# Editing a minibinder against a GUN4-like protein

The target was a GUN4-like domain-containing protein from Cyanophyceae.

Target sequence: MSLQREVELKSDAGMDYSKLRDLLKAGKWKEADEETARVMLAVANLEEESWLDNEHIDNFPCADLRTIDQLWVKYSNGRFGFSVQKRIYQGLGGTREYNREIWEKFGDKVGWREGGSWLSYIDITFEMKAPKGQLPCDCWGFWFFRNDFSFGSSLASRLVDCNL

Starting binder: SKLEFEIKRILRDVLMFMYEEGIDDEELIDKIEKVVKKGVNEDMEYIIERLEKIAKSPQLKKLVKKLKEVYEEWKKNQ

Structure prediction before any mutation:
């Protein structure tokens, strides 16, 4: 066994990531996606509110995002994770500024859109053969109000700032 | 709760499809946003009834059906 391949469960917020690790190791993709959303809210002390805004994500601890990403990457064999999503977003020309065309292309690429339409969460199948970068997905939608898609570009920007 | 989190997630999708379909019911949107931000409240019956009347697309109809199912289950656990 190679101990140097274990993910260190670092957290600047004191979060315990062992549940997320165990869900991912077991291939419980939907539960792991839900746990990812929950831990991000808990890190921001917003679990009861069930939403984050741009300010929360702009200050989100890099260590916690990295731990989440490394767990997703490891147990999905490089198919899922924030770092995978960041590379796809950047490859499409994504920046800190919201651009609808780029955001829609990102959705197409990671499988959040099909046939020119967004999928709802209930249409996600949560399987290993899903498009590269499809998961985690719930956390990308924390702050959609009145066609404000800027949270997605803020999350993507934070991933860049944290050098994921 | 898990059921409440699921209700909020469904309602975020409802808001997205209302936007994509050009549905601009200010009172309904405000009440949905309050549930998404603060949790299930006394407006849920109004929200579901109104959504049932305005949902025309297959996407919205599917979400409203799922919302009703999860909300009924949520009520059983209160």
């Amino acid at each position: 066994m190679s101990l140097q391949r274990e993910v260190e469960l670092k957290s600047d917020a004191g979060m315990d990531y062992s549940k997320l690790r165990d869900l991912l190791k077991a291939g419980k993709w939907k539960e792991a996606d839900e746990e990812t959303a929950r831990v991000m809210l808990a890190v921001a002390n917003l679990e009861e509110e069930s939403w984050l805004d741009n300010e929360h994500i702009d200050n989100f601890p890099c260590a916690d995002l990295r731990t989440i990403d490394q767990l997703w990457v490891k147990y999905s064999n490089g198919r899922f994770g924030f770092s995978v999503q960041k590379r796809i977003y950047q490859g499409l020309g994504g920046t800190r500024e919201y651009n609808r065309e780029i955001w829609e292309k990102f959705g197409d690429k990671v499988g959040w859109r099909e046939g020119g339409s967004w999928l709802s969460y209930i249409d996600i199948t949560f399987e290993m053969k899903a498009p590269k970068g499809q998961l985690p997905c719930d956390c990308w939608g924390f702050w959609f109000f009145r066609n404000d898609f800027s949270f997605g570009s803020s999350l993507a920007s934070r991933l860049v700032d944290c050098n994921l | 709760s898990k059921l409440e989190f699921e209700i909020k997630r469904i309602l975020r999708d409802v808001l997205m499809f209302m936007y994509e379909e050009g549905i601009d019911d200010e009172e309904l949107i405000d009440k949905i946003e309050k549930v998404v931000k603060k949790g299930v409240n006394e407006d849920m019956e109004y929200i579901i009834e109104r959504l049932e009347k305005i949902a025309k697309s297959p996407q919205l109809k599917k979400l409203v059906k799922k919302l009703k199912e999860v909300y009924e289950e949520w009520k059983k656990n209160q």

Every structure and binding effect described here is a prediction model's estimate, plausible perhaps, but never measured.

## D30E and K66E

The first variant lengthened binder D30, which formed a salt bridge from helix 2 to target R146, and reversed the charge of K66, which rested on target I122 from helix 4. It underperformed in silico, so the starting design remained the template for further edits. E66 still touched target I122, but E30 had no stable partner. The lost salt bridge may explain the drop, although neither edit was tested alone.

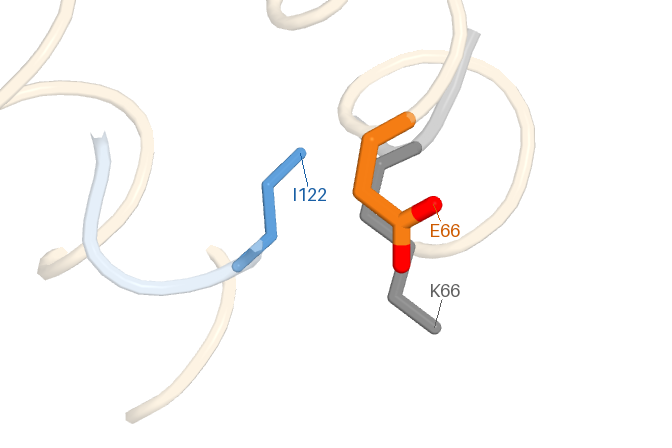
K66E beside target I122, with the old side chain in gray, the new one in orange and the target in blue. These views use one predicted model apiece and draw its polar contacts as dashes; the discussion ignores those that don't recur across predictions.

## Q59R

Binder Q59, in helix 4, only grazed target S117. With arginine there, predicted affinity was higher, and this variant became the template. R59 hydrogen-bonded to the backbone of target W118, probably because its longer side chain could reach a carbonyl that glutamine could not.

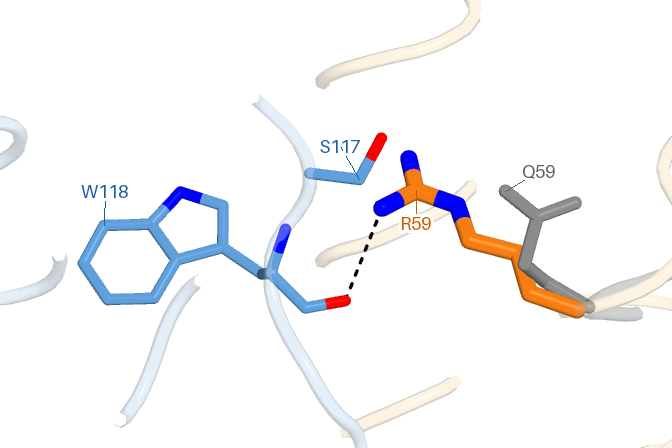
Q59R with target S117 and W118.

## M16W

Tryptophan replaced binder M16, which lay in helix 1 against target W118 and F144. The variant scored below the template. W16 kept those partners and added target W143 and F149, but binder K8 and R12 lost hydrogen bonds to the target backbone. The rigid ring may have displaced the helix where flexible methionine had fitted.

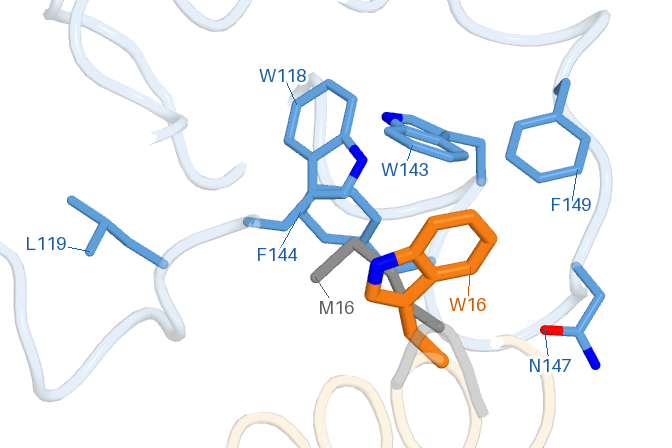
M16W among target W118, L119, W143, F144, N147 and F149.

## E26Q

This edit neutralized binder E26, a helix 2 residue in marginal contact with target R146. Predicted affinity was lower. Q26 made no lasting contact, and binder M16 lost its packing against target F144. Glutamate may have attracted the arginine even without a close pairing.

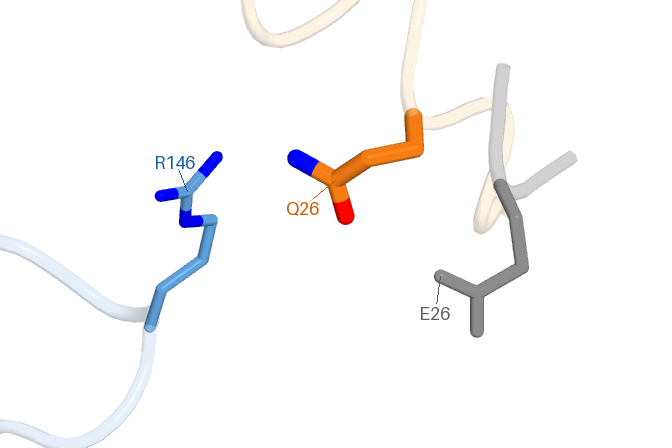
E26Q near target R146.

## L63R

Binder L63, which nestled against target S120 and I122 from helix 4, became arginine. This variant scored far below the template. R63 only skimmed those residues, and binder R9 lost its salt bridge to target E34. A compact hydrocarbon presumably suited the isoleucine surface better than a long, charged chain.

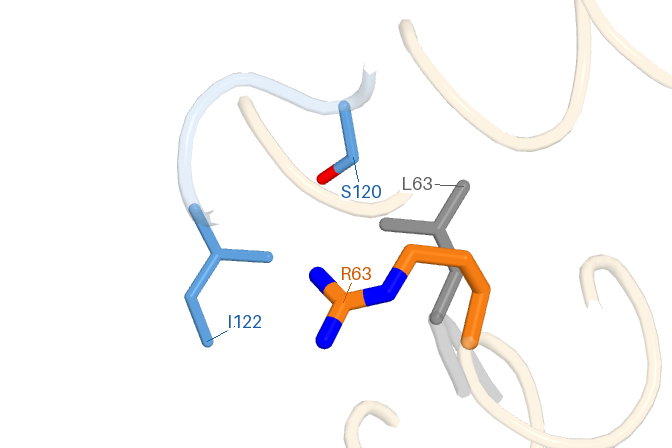
L63R with target S120 and I122.

## R9G and F17L

Both edits fell in helix 1. Binder R9 formed salt bridges with target E34 and D138 and leaned on Y121, while binder F17 covered target L119 and S120. The variant underperformed by a wide margin in silico. It could not be placed reliably on the target, leaving no contacts to interpret. Glycine removes the charge and tends to destabilize helices, but the smaller leucine may also have contributed.

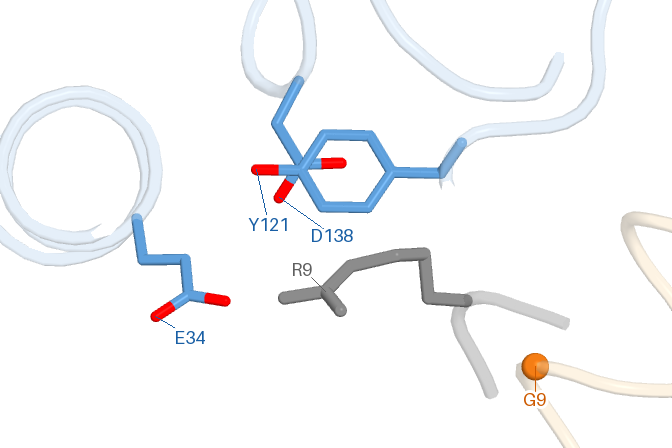
R9G with target E34, Y121 and D138.

## R12S

Serine replaced binder R12, which reached from helix 1 to pair with target D138 and hydrogen-bond to the backbone of S50 and G141. Predicted affinity was much lower. S12 found the backbone of target W143 instead. A short, neutral side chain apparently could not replace arginine's combination of reach and charge.

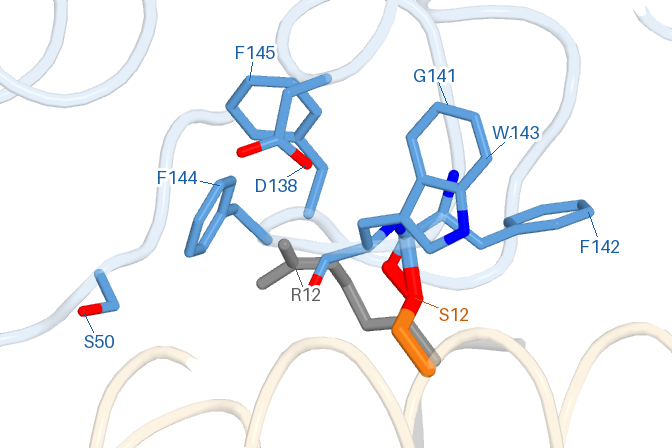
R12S with target S50, D138 and G141 through F145.

## K31L and K66H

Binder K31, in helix 2, had no consistent target contact, while K66 lay against target I122. Changed to leucine and histidine respectively, they gave a variant that outperformed the template in silico, and both edits were carried forward. L31 stayed off the interface, H66 kept the same partner, and binder Y19 gained contact with target N147. These small differences do not clearly explain the gain, and neither edit can be credited alone.

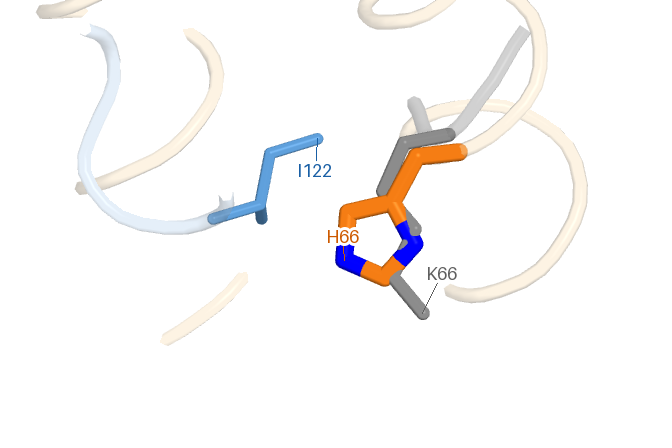
K66H beside target I122.

## E49S

The binder's own E49, in helix 3, had no regular partner on the target and was changed to serine. The variant scored about level with the template and was not kept. S49 also lacked a partner, suggesting that this position mattered little to the interface.

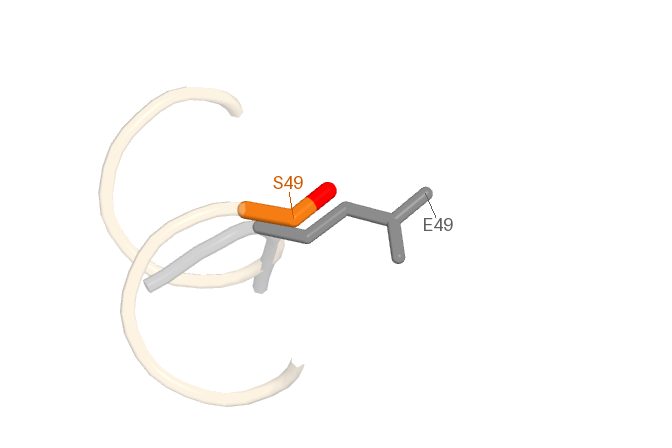
Binder edit E49S, with no target residue close enough to draw.

## Y19T and E20F

In helix 1, binder Y19 touched target F144, N147 and F149, while binder E20 lay against target W118 and hydrogen-bonded to its backbone. With threonine and phenylalanine in their places, predicted affinity was lower. T19 retained its neighbors, and F20 met target W118 and F149. However, the hydrogen bond was gone and binder M16 lost contact with target W118, costs that perhaps outweighed the new packing. The edits were not tested separately.

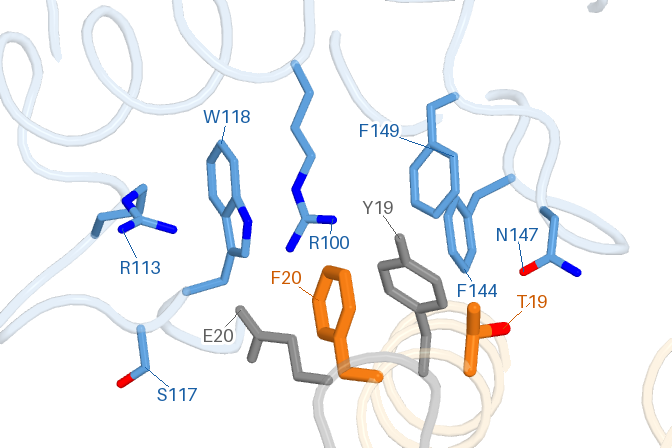
Y19T and E20F with target R100, R113, S117, W118, F144, N147 and F149.

## M16R and D30S

This variant put arginine at binder M16, which touched target W118, and serine at binder D30, the salt-bridge partner of target R146. It scored far below the template. R16 still met target W118, but S30 made no stable contact, and binder E33 also lost its bridge to target R146. Either the lost charge pairing or a new charge among aromatic rings could have been responsible.

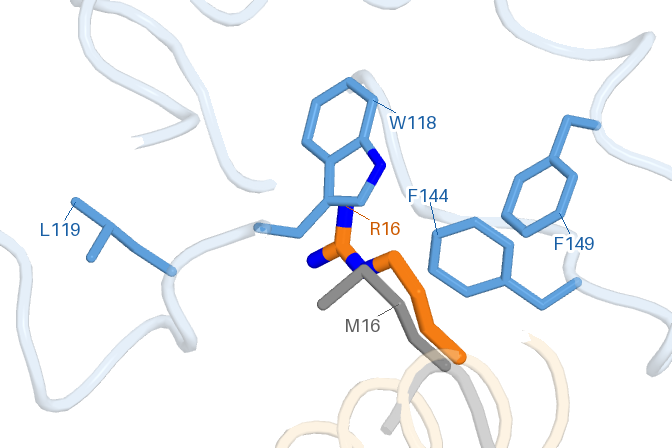
M16R with target W118, L119, F144 and F149.

## D13Q

Binder D13, in helix 1, sat against target S120 and hydrogen-bonded to the backbone of Y121. Glutamine there underperformed heavily in silico. Q13 preserved those interactions, so its own contacts do not explain the drop. Binder F17, Y19 and E20 all lost interactions, hinting that the longer side chain shifted the helix, though the missing charge may also have mattered.

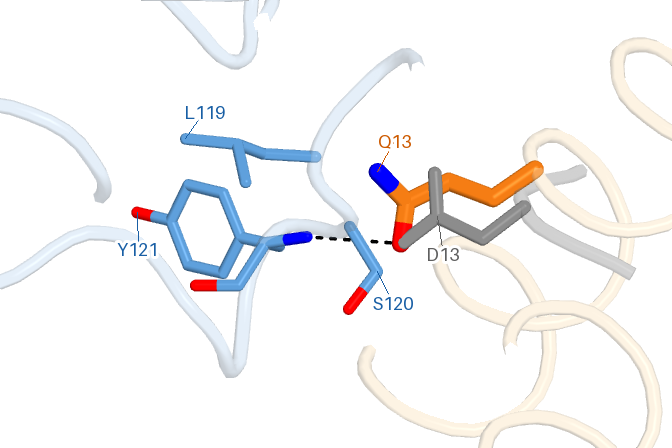
D13Q with target L119, S120 and Y121.

## I10T

Threonine replaced binder I10, a helix 1 residue without persistent target contact. The variant scored above the template and took its place. T10 did not engage the target either, so the contacts offer no explanation.

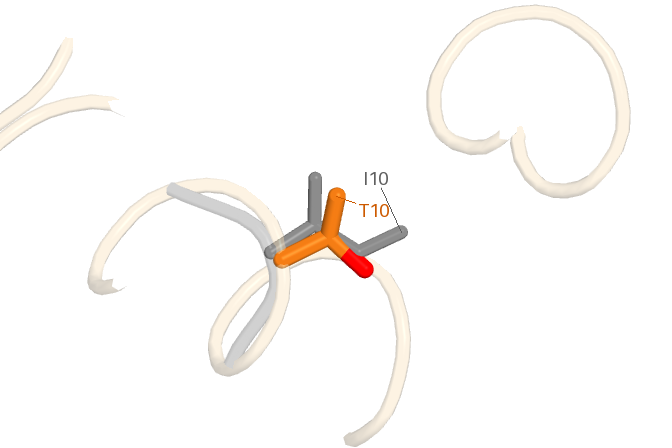
I10T, with no target residue near enough to show.

## R59S

Binder R59, hydrogen-bonded to the backbone of target W118, was shortened to serine. Predicted affinity came out lower. S59 had no steady partner, and binder E20 lost its own bond to that backbone. Together with the earlier glutamine, this suggested that the position benefited from arginine's reach.

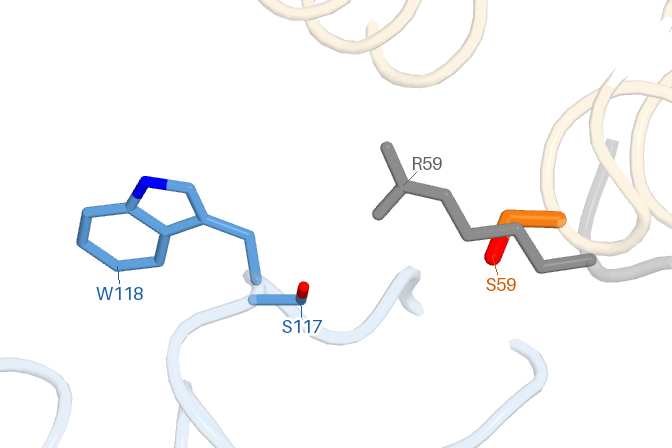
R59S with target S117 and W118.

## M16Y and E33D

Binder M16, against target W118 and F144, became tyrosine. Binder E33, which rested on target F145 from helix 2 and held both the side chain and backbone of R146, became aspartate. The variant scored far below the template. Y16 hydrogen-bonded to target W118 and spread onto W143 and F149, while D33 merely touched target R146. Aspartate was probably too short, and tyrosine may have been too bulky, but their effects cannot be separated.

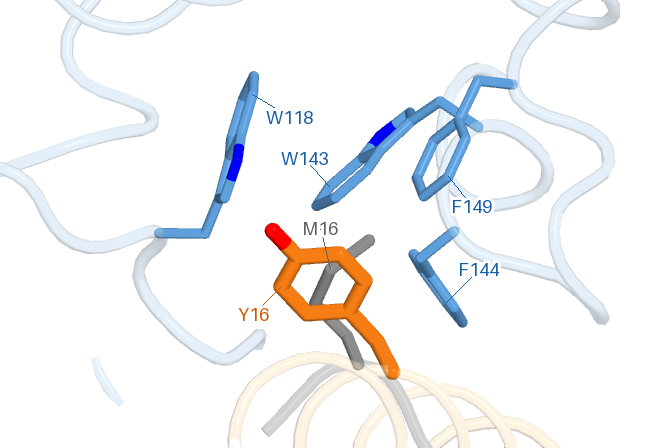
M16Y among target W118, W143, F144 and F149.

## I10T, K31L, Q59R and K66H together

The best design carried these four edits. Its predicted affinity was far higher than that of the starting binder, and its interface was modelled with confidence.

Final binder: SKLEFEIKRTLRDVLMFMYEEGIDDEELIDLIEKVVKKGVNEDMEYIIERLEKIAKSPRLKKLVKHLKEVYEEWKKNQ

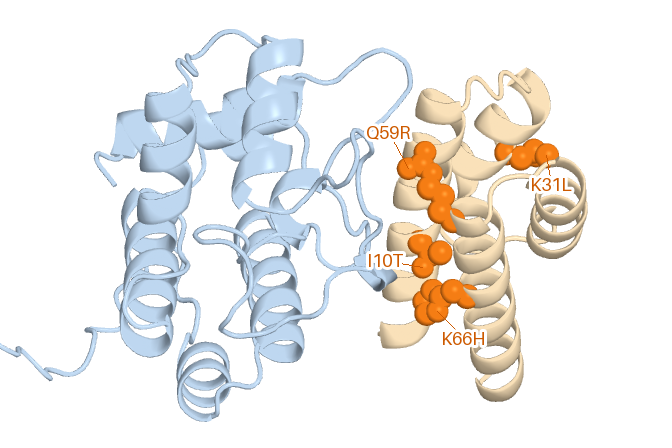
The final complex, with the target in pale blue, the binder in pale orange and the side chains changed from the start as orange spheres.

## What this target wants from a binder

The predictions favored a helix 1 with arginines at 9 and 12, facing the acidic patch of target E34 and D138, and a short aspartate at 13, meeting the backbone of target Y121. Further along, they favored flexible methionine at 16 against target W118 and F144, with aromatics at 17 and 19 and glutamate at 20, though those last three were only edited in pairs.

On helix 2, the preferred arrangement was acidic, with binder E26, D30 and E33 around target R146. On helix 4, it was arginine at 59 for the backbone of target W118 and leucine at 63 for target I122. Binder T10 and the L31/H66 pair were also favored, for unclear reasons.

The predictions argued against shortening the interface arginines, placing a ring or charge at 16, putting arginine at 63, or altering the length or charge of the interface acids. Extra contact at one position was a poor guide to predicted affinity when its neighbors lost theirs.